Substitutions in a nanobody against a Bacteroidota thioredoxin

The starting design was a nanobody (VHH) modelled against thioredoxin from Bacteroidota, with its CDR3 lying along a target strand and the loop leading into it. All structures and binding effects described here were computed rather than measured.

Target sequence: MKKILFLLLTVFTVSTACSHTPKSSVEVAQAEGSKVIHLTEAEFLQKVYDYKKNPDEWVFAGDKPAIVDFYATWCGPCRQVAPILEELAKEYDGKIVIYKIDTDKEQGLAAAFGIRSIPTILFIPQQGKPQVAQGALPKEELKKAIDEFLLGGK

Starting nanobody: QVQLVESGGGLVQAGGSLRLSCTASGRTSGLYSMAWFRQAPGKERDRVSAIMLGNGKTWYHDSVKGRFTISRDNAKNTVYLQMNSLKPEDTAVYYCAASRTINPTKESEYQYWGQGTQVTVSS

The predicted pose of the binder on its target:
């Protein structure tokens, strides 16, 4: 009896090992280690701004400057800016907070803020009113807004 | 990087109407609100009306409520001010302004300004 069965074992192990790319593991680990905080509308009211209680006056609930990323999972430019915001959330940890809001799940919140295109990014200083940017911004522009508007403000 | 161009000013008799237009060009994505301000001779520049570009919510100064209507055409990056039942005290240079600030109310919260258009209401 020839042990032809042993040749089949070597083929399986090599092929299977190569198909488990680090990319999937890195993406899962990155999501689990993310510093960007997902918000529902209820959490936005508590942590950022209760626009139902204060419809005519900006009242920031946070204790640090913040960024809010209004996005959707199908949005290509949103996916381009997302990893940049993850990097910045780690880089500016303890100085700013970065949130994201899925506009498909939080339609009432998106409507109340007049979100008409995505991504829409709010820059929320500790004092004063937020500023809005739309579209996928490069990291250099996002860092400039953080350093000059969020952290350089009075 | 945002330019605003007003048009539609002129001379009109009291009780008449004018329609102002303001077209934005350049990096207009991310503009949150557009507004009309006016400055009469010897007076400070005051906000007359504003519109939130995302949902069309409007604001009017009490002196113009019921007479003026602000509107938008987002496809053309244009806002309009329909001015009806004009009075001599409406005589001013009218300025278009635009803002990236959430819920702007003060002149200092508007980053972009047009050159202005004269409106003169004769008695």
């Amino acid at each position: 009896m020839k042990k032809i069965l042993f040749l089949l074992l070597t083929v399986f192990t090599v092929s299977t090992a190569c198909s488990h790319t680090p990319k999937s593991s890195v993406e899962v680990a990155q999501a689990e280690g993310s510093k960007v905080i997902h918000l529902t509308e209820a959490e936005f009211l508590q942590k950022v701004y209760d626009y139902k209680k204060n419809p005519d006056e900006w009242v920031f609930a946070g204790d640090k400057p913040a960024i809010v990323d209004f996005y959707a999972t199908w949005c290509g430019p949103c996916r381009q800016v997302a990893p940049i915001l993850e990097e910045l959330a780690k880089e500016y940890d303890g100085k700013i907070v970065i949130y994201k809001i899925d506009t498909d799940k939080e339609q009432g919140l998106a409507a109340a803020f007049g979100i008409r295109s995505i991504p829409t990014i709010l820059f929320i200083p500790q004092q004063g009113k937020p500023q809005v940017a739309q579209g996928a911004l490069p990291k250099e522009e996002l860092k400039k807004a953080i350093d000059e508007f969020l952290l350089g403000g009075k | 990087q945002v330019q605003l161009v007003e048009s539609g000013g002129g001379l009109v008799q009291a009780g008449g109407s004018l329609r102002l237009s303001c077209t934005a060009s350049g990096r207009t994505s991310g503009l949150y609100s557009m507004a009309w301000f006016r400055q009469a001779p010897g007076k400070e520049r005051d906000r007359v009306s504003a519109i939130m570009l995302g949902n069309g919510k409007t604001w009017y100064h009490d002196s113009v409520k019921g007479r003026f209507t602000i509107s938008r055409d987002n496809a053309k990056n244009t806002v309009y001010l329909q001015m009806n039942s004009l009075k001599p005290e409406d005589t001013a240079v009218y300025y278009c302004a635009a803002s990236r600030t959430i819920n702007p109310t003060k002149e200092s919260e508007y980053q972009y300004w047009g050159q202005g258009t004269q409106v003169t209401v004769s008695s």

Numbering is sequential along each chain, with no antibody scheme applied. In CDR3, R100 and I102 made backbone-to-backbone hydrogen bonds with target V132 and P130, respectively, and the I102 side chain sat against target W58, L122, P130 and V132. Binder T101, N103, T105 and E109 gathered around target K129. In CDR2, L53 rested on target R116 and N55 on target G114, while the backbone of G30 in CDR1 hydrogen-bonded to target Q134. Each variant was made from, and compared with, the best design so far, called the working design.

1. The binder with I102→D was predicted to be a far weaker hit than the working design. Isoleucine had occupied a hydrophobic patch, and with aspartate no reliable binding pose emerged. The likely cause was the cost of burying a charge among nonpolar side chains.

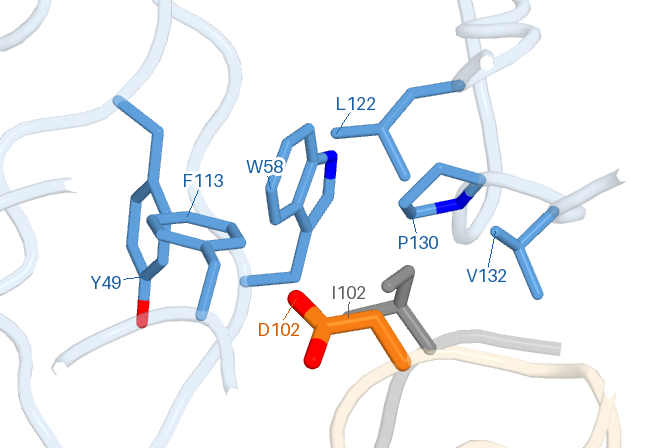
I102→D near target W58, L122, P130 and V132, with the old side chain gray, the new one orange and target residues blue. The close-ups each come from a single predicted structure, whose polar contacts are dashed; the description keeps to bonds found in a majority of the models.

2. L53→D left the predicted hold on the target about as it was. The binder shifted, and position 53 lost its packing against target R116 without finding a steady partner. That packing appeared dispensable, but with nothing gained, leucine stayed.

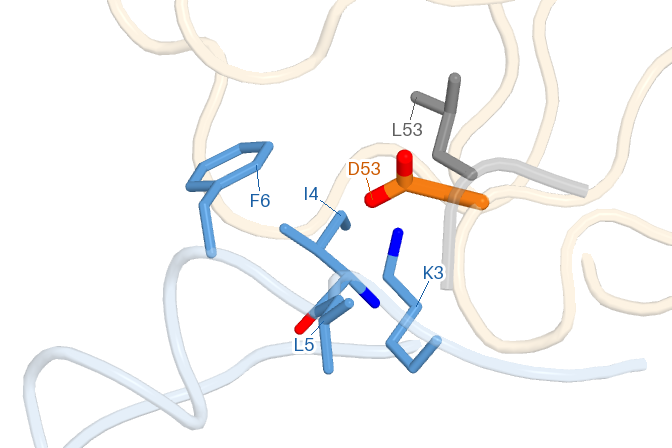
L53→D, with the old binder laid onto the new pose, and target K3, I4, L5 and F6.

3. In the Y32→F + G54→I variant, the modelled interaction was greatly weakened. Y32 had brushed target F113 and V132, and G54 had grazed target G114 and R116, but the variant could not be placed with confidence. Either the lost hydroxyl or the added bulk in CDR2 could have been responsible.

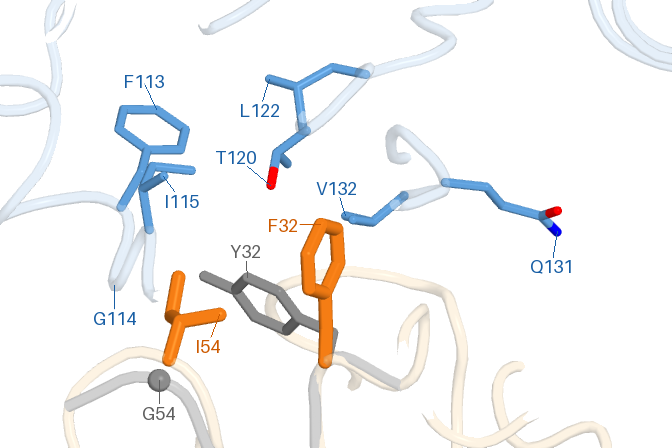
Y32→F + G54→I laid onto the earlier pose, near target F113, G114 and V132.

4. Bottom line on N103→P + T105→D: poorer predicted binding. The N103 backbone and T105 had both hydrogen-bonded to target K129, and no dependable pose remained. Proline restricts the backbone and lacks an amide hydrogen, while aspartate replaces a hydroxyl with a charge, so either might have disturbed this part of CDR3.

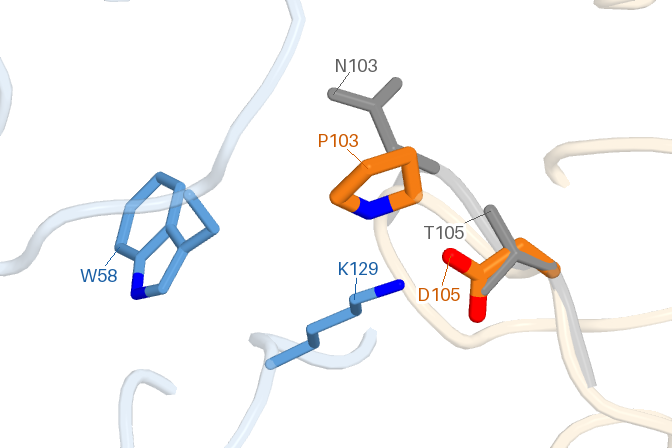
N103→P + T105→D laid onto the earlier pose, with target W58 and K129.

5. Predicted affinity fell sharply following E109→S. Glutamate had lain against target K129 and formed a salt bridge with it, and without it the pose became uncertain. Serine, short and neutral, presumably could replace neither contact.

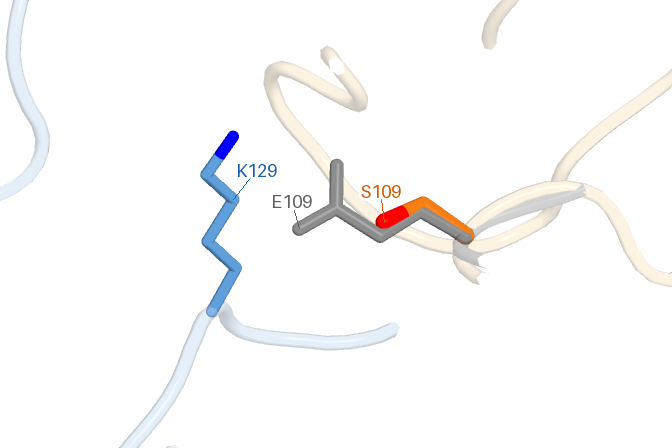
E109→S laid onto the earlier pose, beside target K129.

6. The binder with S29→R + Q111→M came out as a weaker predicted hit. S29 in CDR1 had only skimmed target Q134, as Q111 in CDR3 had target Q131. With no trustworthy pose for the variant, those marginal contacts did not explain the loss or single out either substitution.

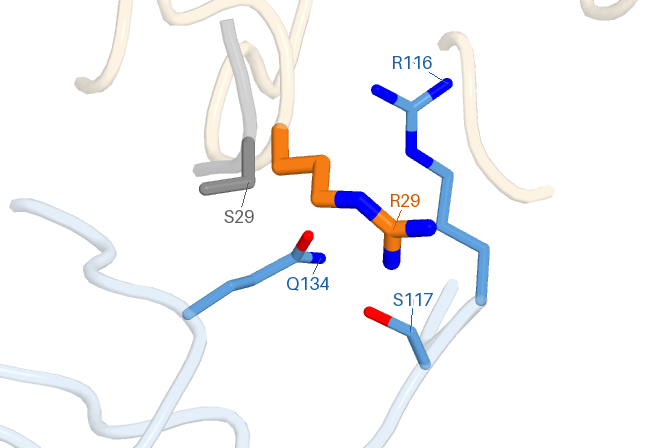
S29→R with target R116, S117 and Q134.

7. G54→I + N103→K loosened the computed hold on the target. Yet I54 now pressed against target G114 and R116, and K103 kept the backbone bond to target K129 while adding a hydrogen bond to the backbone of target P55. The contacts therefore did not account for the decline. G54→I had also featured in variant 3, which made it a suspect, but it was never tested alone.

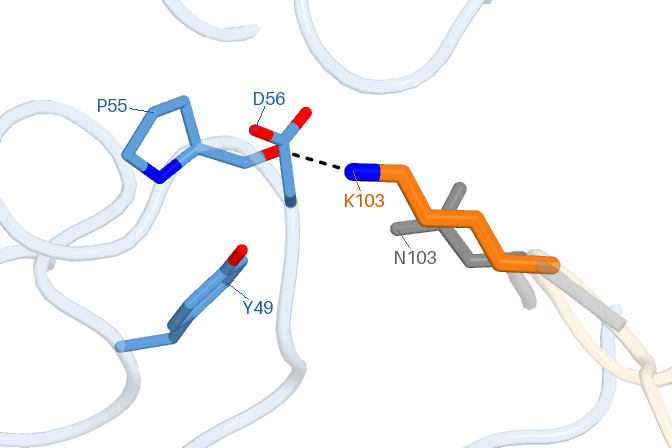
N103→K with target Y49, P55 and D56.

8. In the G54→D variant, the predicted interaction was preserved. The pose shifted, the D54 backbone hydrogen-bonded to target R116, and binder R100 settled against target Q131, but binder G30 lost its bond to target Q134. These changes may have cancelled out, and glycine was retained.

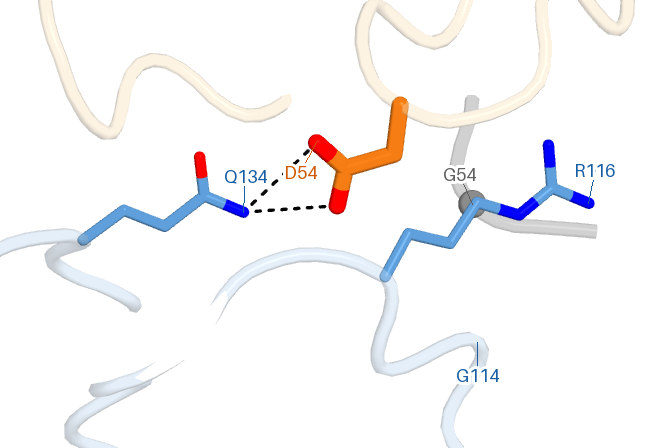
G54→D with target G114, R116 and Q134.

9. Bottom line on E109→Q: much poorer predicted binding. As with serine, no convincing pose was found. Glutamine has nearly the size and shape of glutamate but no charge, so the two results together pointed to the salt bridge with target K129 as what mattered.

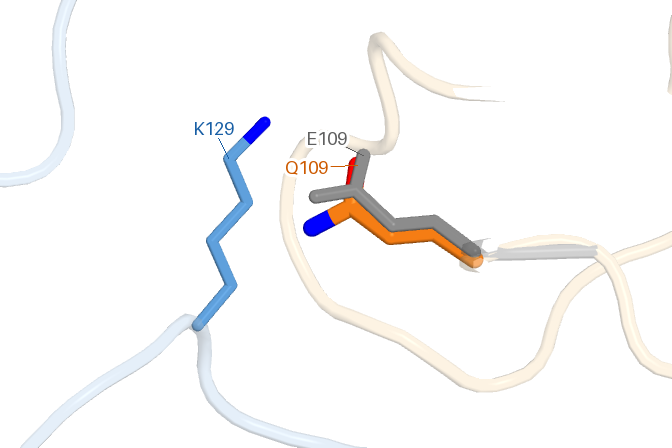
E109→Q laid onto the earlier pose, beside target K129.

10. Computed affinity was maintained following L53→E. Glutamate exchanged leucine's packing against target R116 for a salt bridge with the same residue. The new ion pair may only have repaid the lost packing and the cost of shedding water. It was not carried forward.

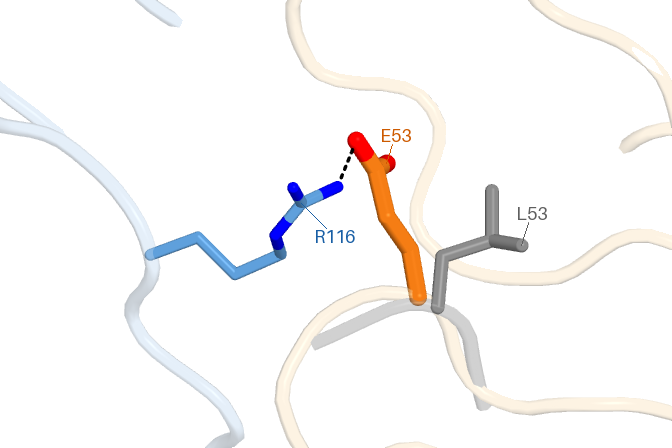
L53→E with target R116.

11. The binder with G30→P was predicted to be a comparable hit to the working design. The backbone hydrogen bond to target Q134 gave way to glancing contact with target V132, A133 and Q134. As in variant 8, that bond seemed expendable, though the working design kept its glycine.

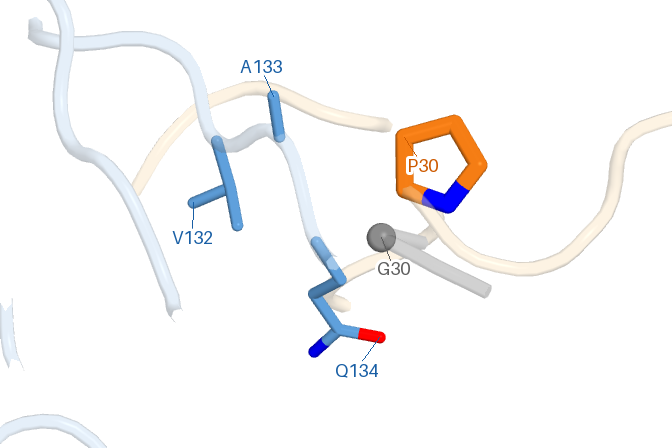
G30→P with target V132, A133 and Q134.

12. S29→G tightened the predicted hold on the target. Serine and glycine both made only faint contact with target Q134, so the contacts offered no explanation. Glycine may have let CDR1 adopt a more comfortable backbone conformation. This variant became the working design.

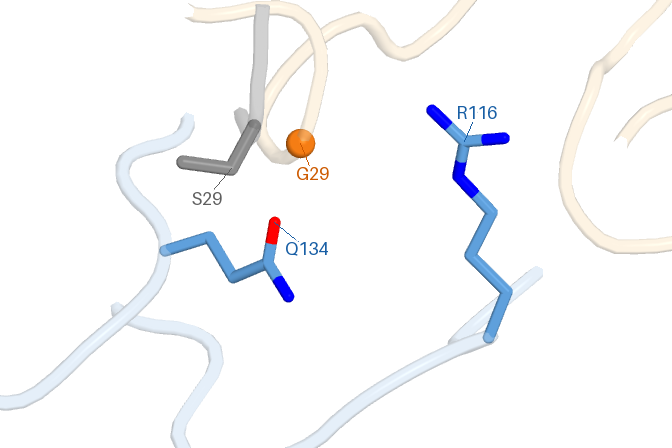
S29→G with target R116 and Q134.

13. In the K57→W variant, the computed interaction was severely weakened. This CDR2 lysine had sat just within reach of target P55 and D56, and the tryptophan version had no reliable pose. Losing a positive charge near target D56, or crowding that loop with a large ring, could have caused this. Lysine stayed.

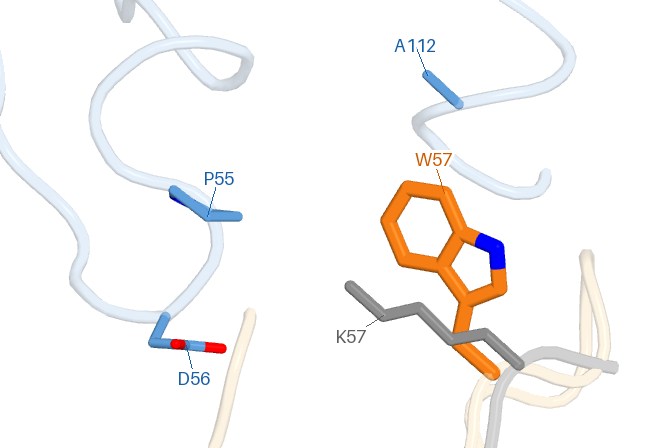
K57→W with target P55, D56 and A112.

14. Bottom line on N103→L: greatly improved predicted binding. Leucine preserved the backbone hydrogen bond to target K129 and added packing against target E57 and W58. A nonpolar side chain probably suited the surface beside that tryptophan better than a polar amide did. The earlier proline and lysine here had each come with a second substitution, so they were not clean comparisons. L103 joined G29 in the working design.

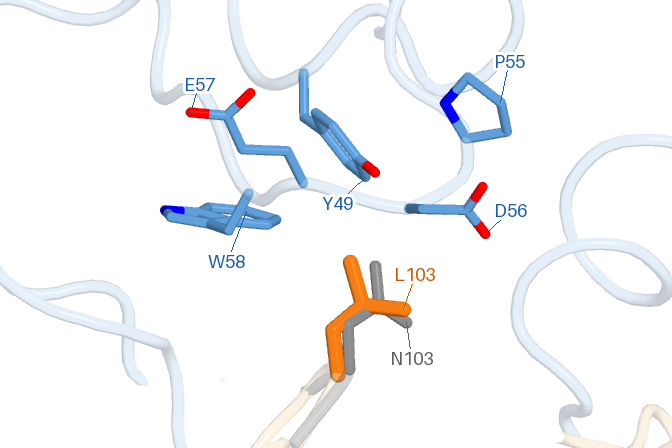
N103→L with target Y49, D56, E57 and W58.

15. Predicted affinity increased following L31→T + I102→F. In CDR1, L31 had hardly reached target R116, whereas T31 hydrogen-bonded to it and also made backbone bonds to target R116 and Q134. In the working design, I102 had lain against target W58, F113, P130 and V132. F102 reached target Y49 in place of V132 and kept the rest, including the backbone bond to P130, putting its ring in an aromatic cluster.

Elsewhere, the binder gained hydrogen bonds from the G29 backbone to target Q134, from Y32 to the backbone of target F113, and from K57 to the backbone of target P55. Binder M52 lost its packing against target F113, as did L103 against target W58. The richer polar network and the aromatic fit were both plausible contributors, but neither substitution was isolated. Both were carried forward.

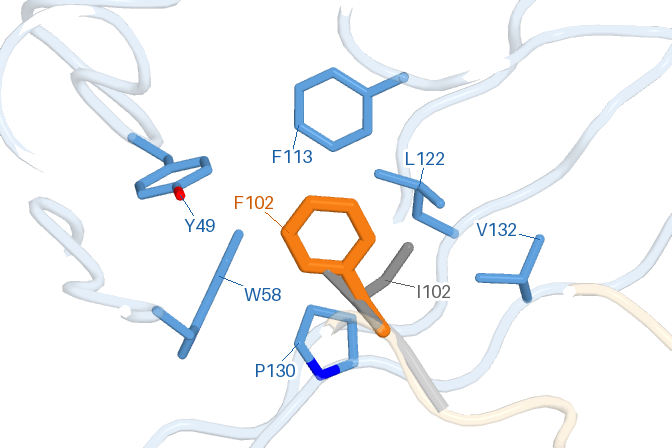
I102→F with target Y49, W58, F113 and P130.

16. The binder with Q111→L was a comparable hit in the prediction. Glutamine had made only slight contact with target Q131, and leucine made no lasting contact, suggesting that this position contributed little directly. Glutamine was kept.

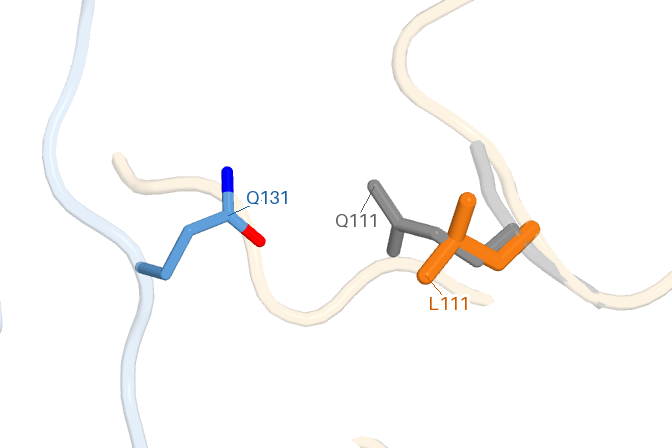
Q111→L with target Q131.

The best design overall was variant 15, carrying S29→G + L31→T + I102→F + N103→L. It was predicted to bind far better than the starting nanobody, and its interface was modelled with confidence.

Final nanobody: QVQLVESGGGLVQAGGSLRLSCTASGRTGGTYSMAWFRQAPGKERDRVSAIMLGNGKTWYHDSVKGRFTISRDNAKNTVYLQMNSLKPEDTAVYYCAASRTFLPTKESEYQYWGQGTQVTVSS

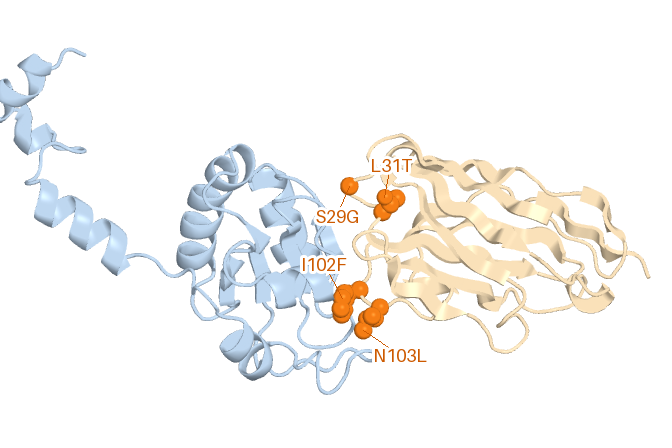
The whole final complex, with the target pale blue, the binder pale orange and the side chains that differ from the start as orange spheres.

For this target, the predictions favored a CDR3 that paired its backbone with target P130 and V132 through binder positions 102 and 100. They favored a large hydrophobic side chain at binder 102, facing target Y49, W58 and F113, and leucine at 103, which ended up against target D56 and E57. They also favored a negative charge at binder 109, where glutamate bridged to target K129 alongside a hydrogen bond from T105.

In the binder's other loops, the preferred combination was glycine at 29 and threonine at 31 near target Q134 and R116, although threonine was only tested together with F102. Lysine at binder 57 was worth keeping, and in the final model it formed a salt bridge with target D56. Binder position 53 accepted either acidic residue without benefit, and proline at 30, aspartate at 54 and leucine at 111 were similarly neutral.

The changes to avoid, by these predictions, were aspartate at binder 102, a neutral residue at 109 and tryptophan at 57. Isoleucine at 54 and the other substitutions from losing pairs deserved caution, though their individual effects remained unresolved.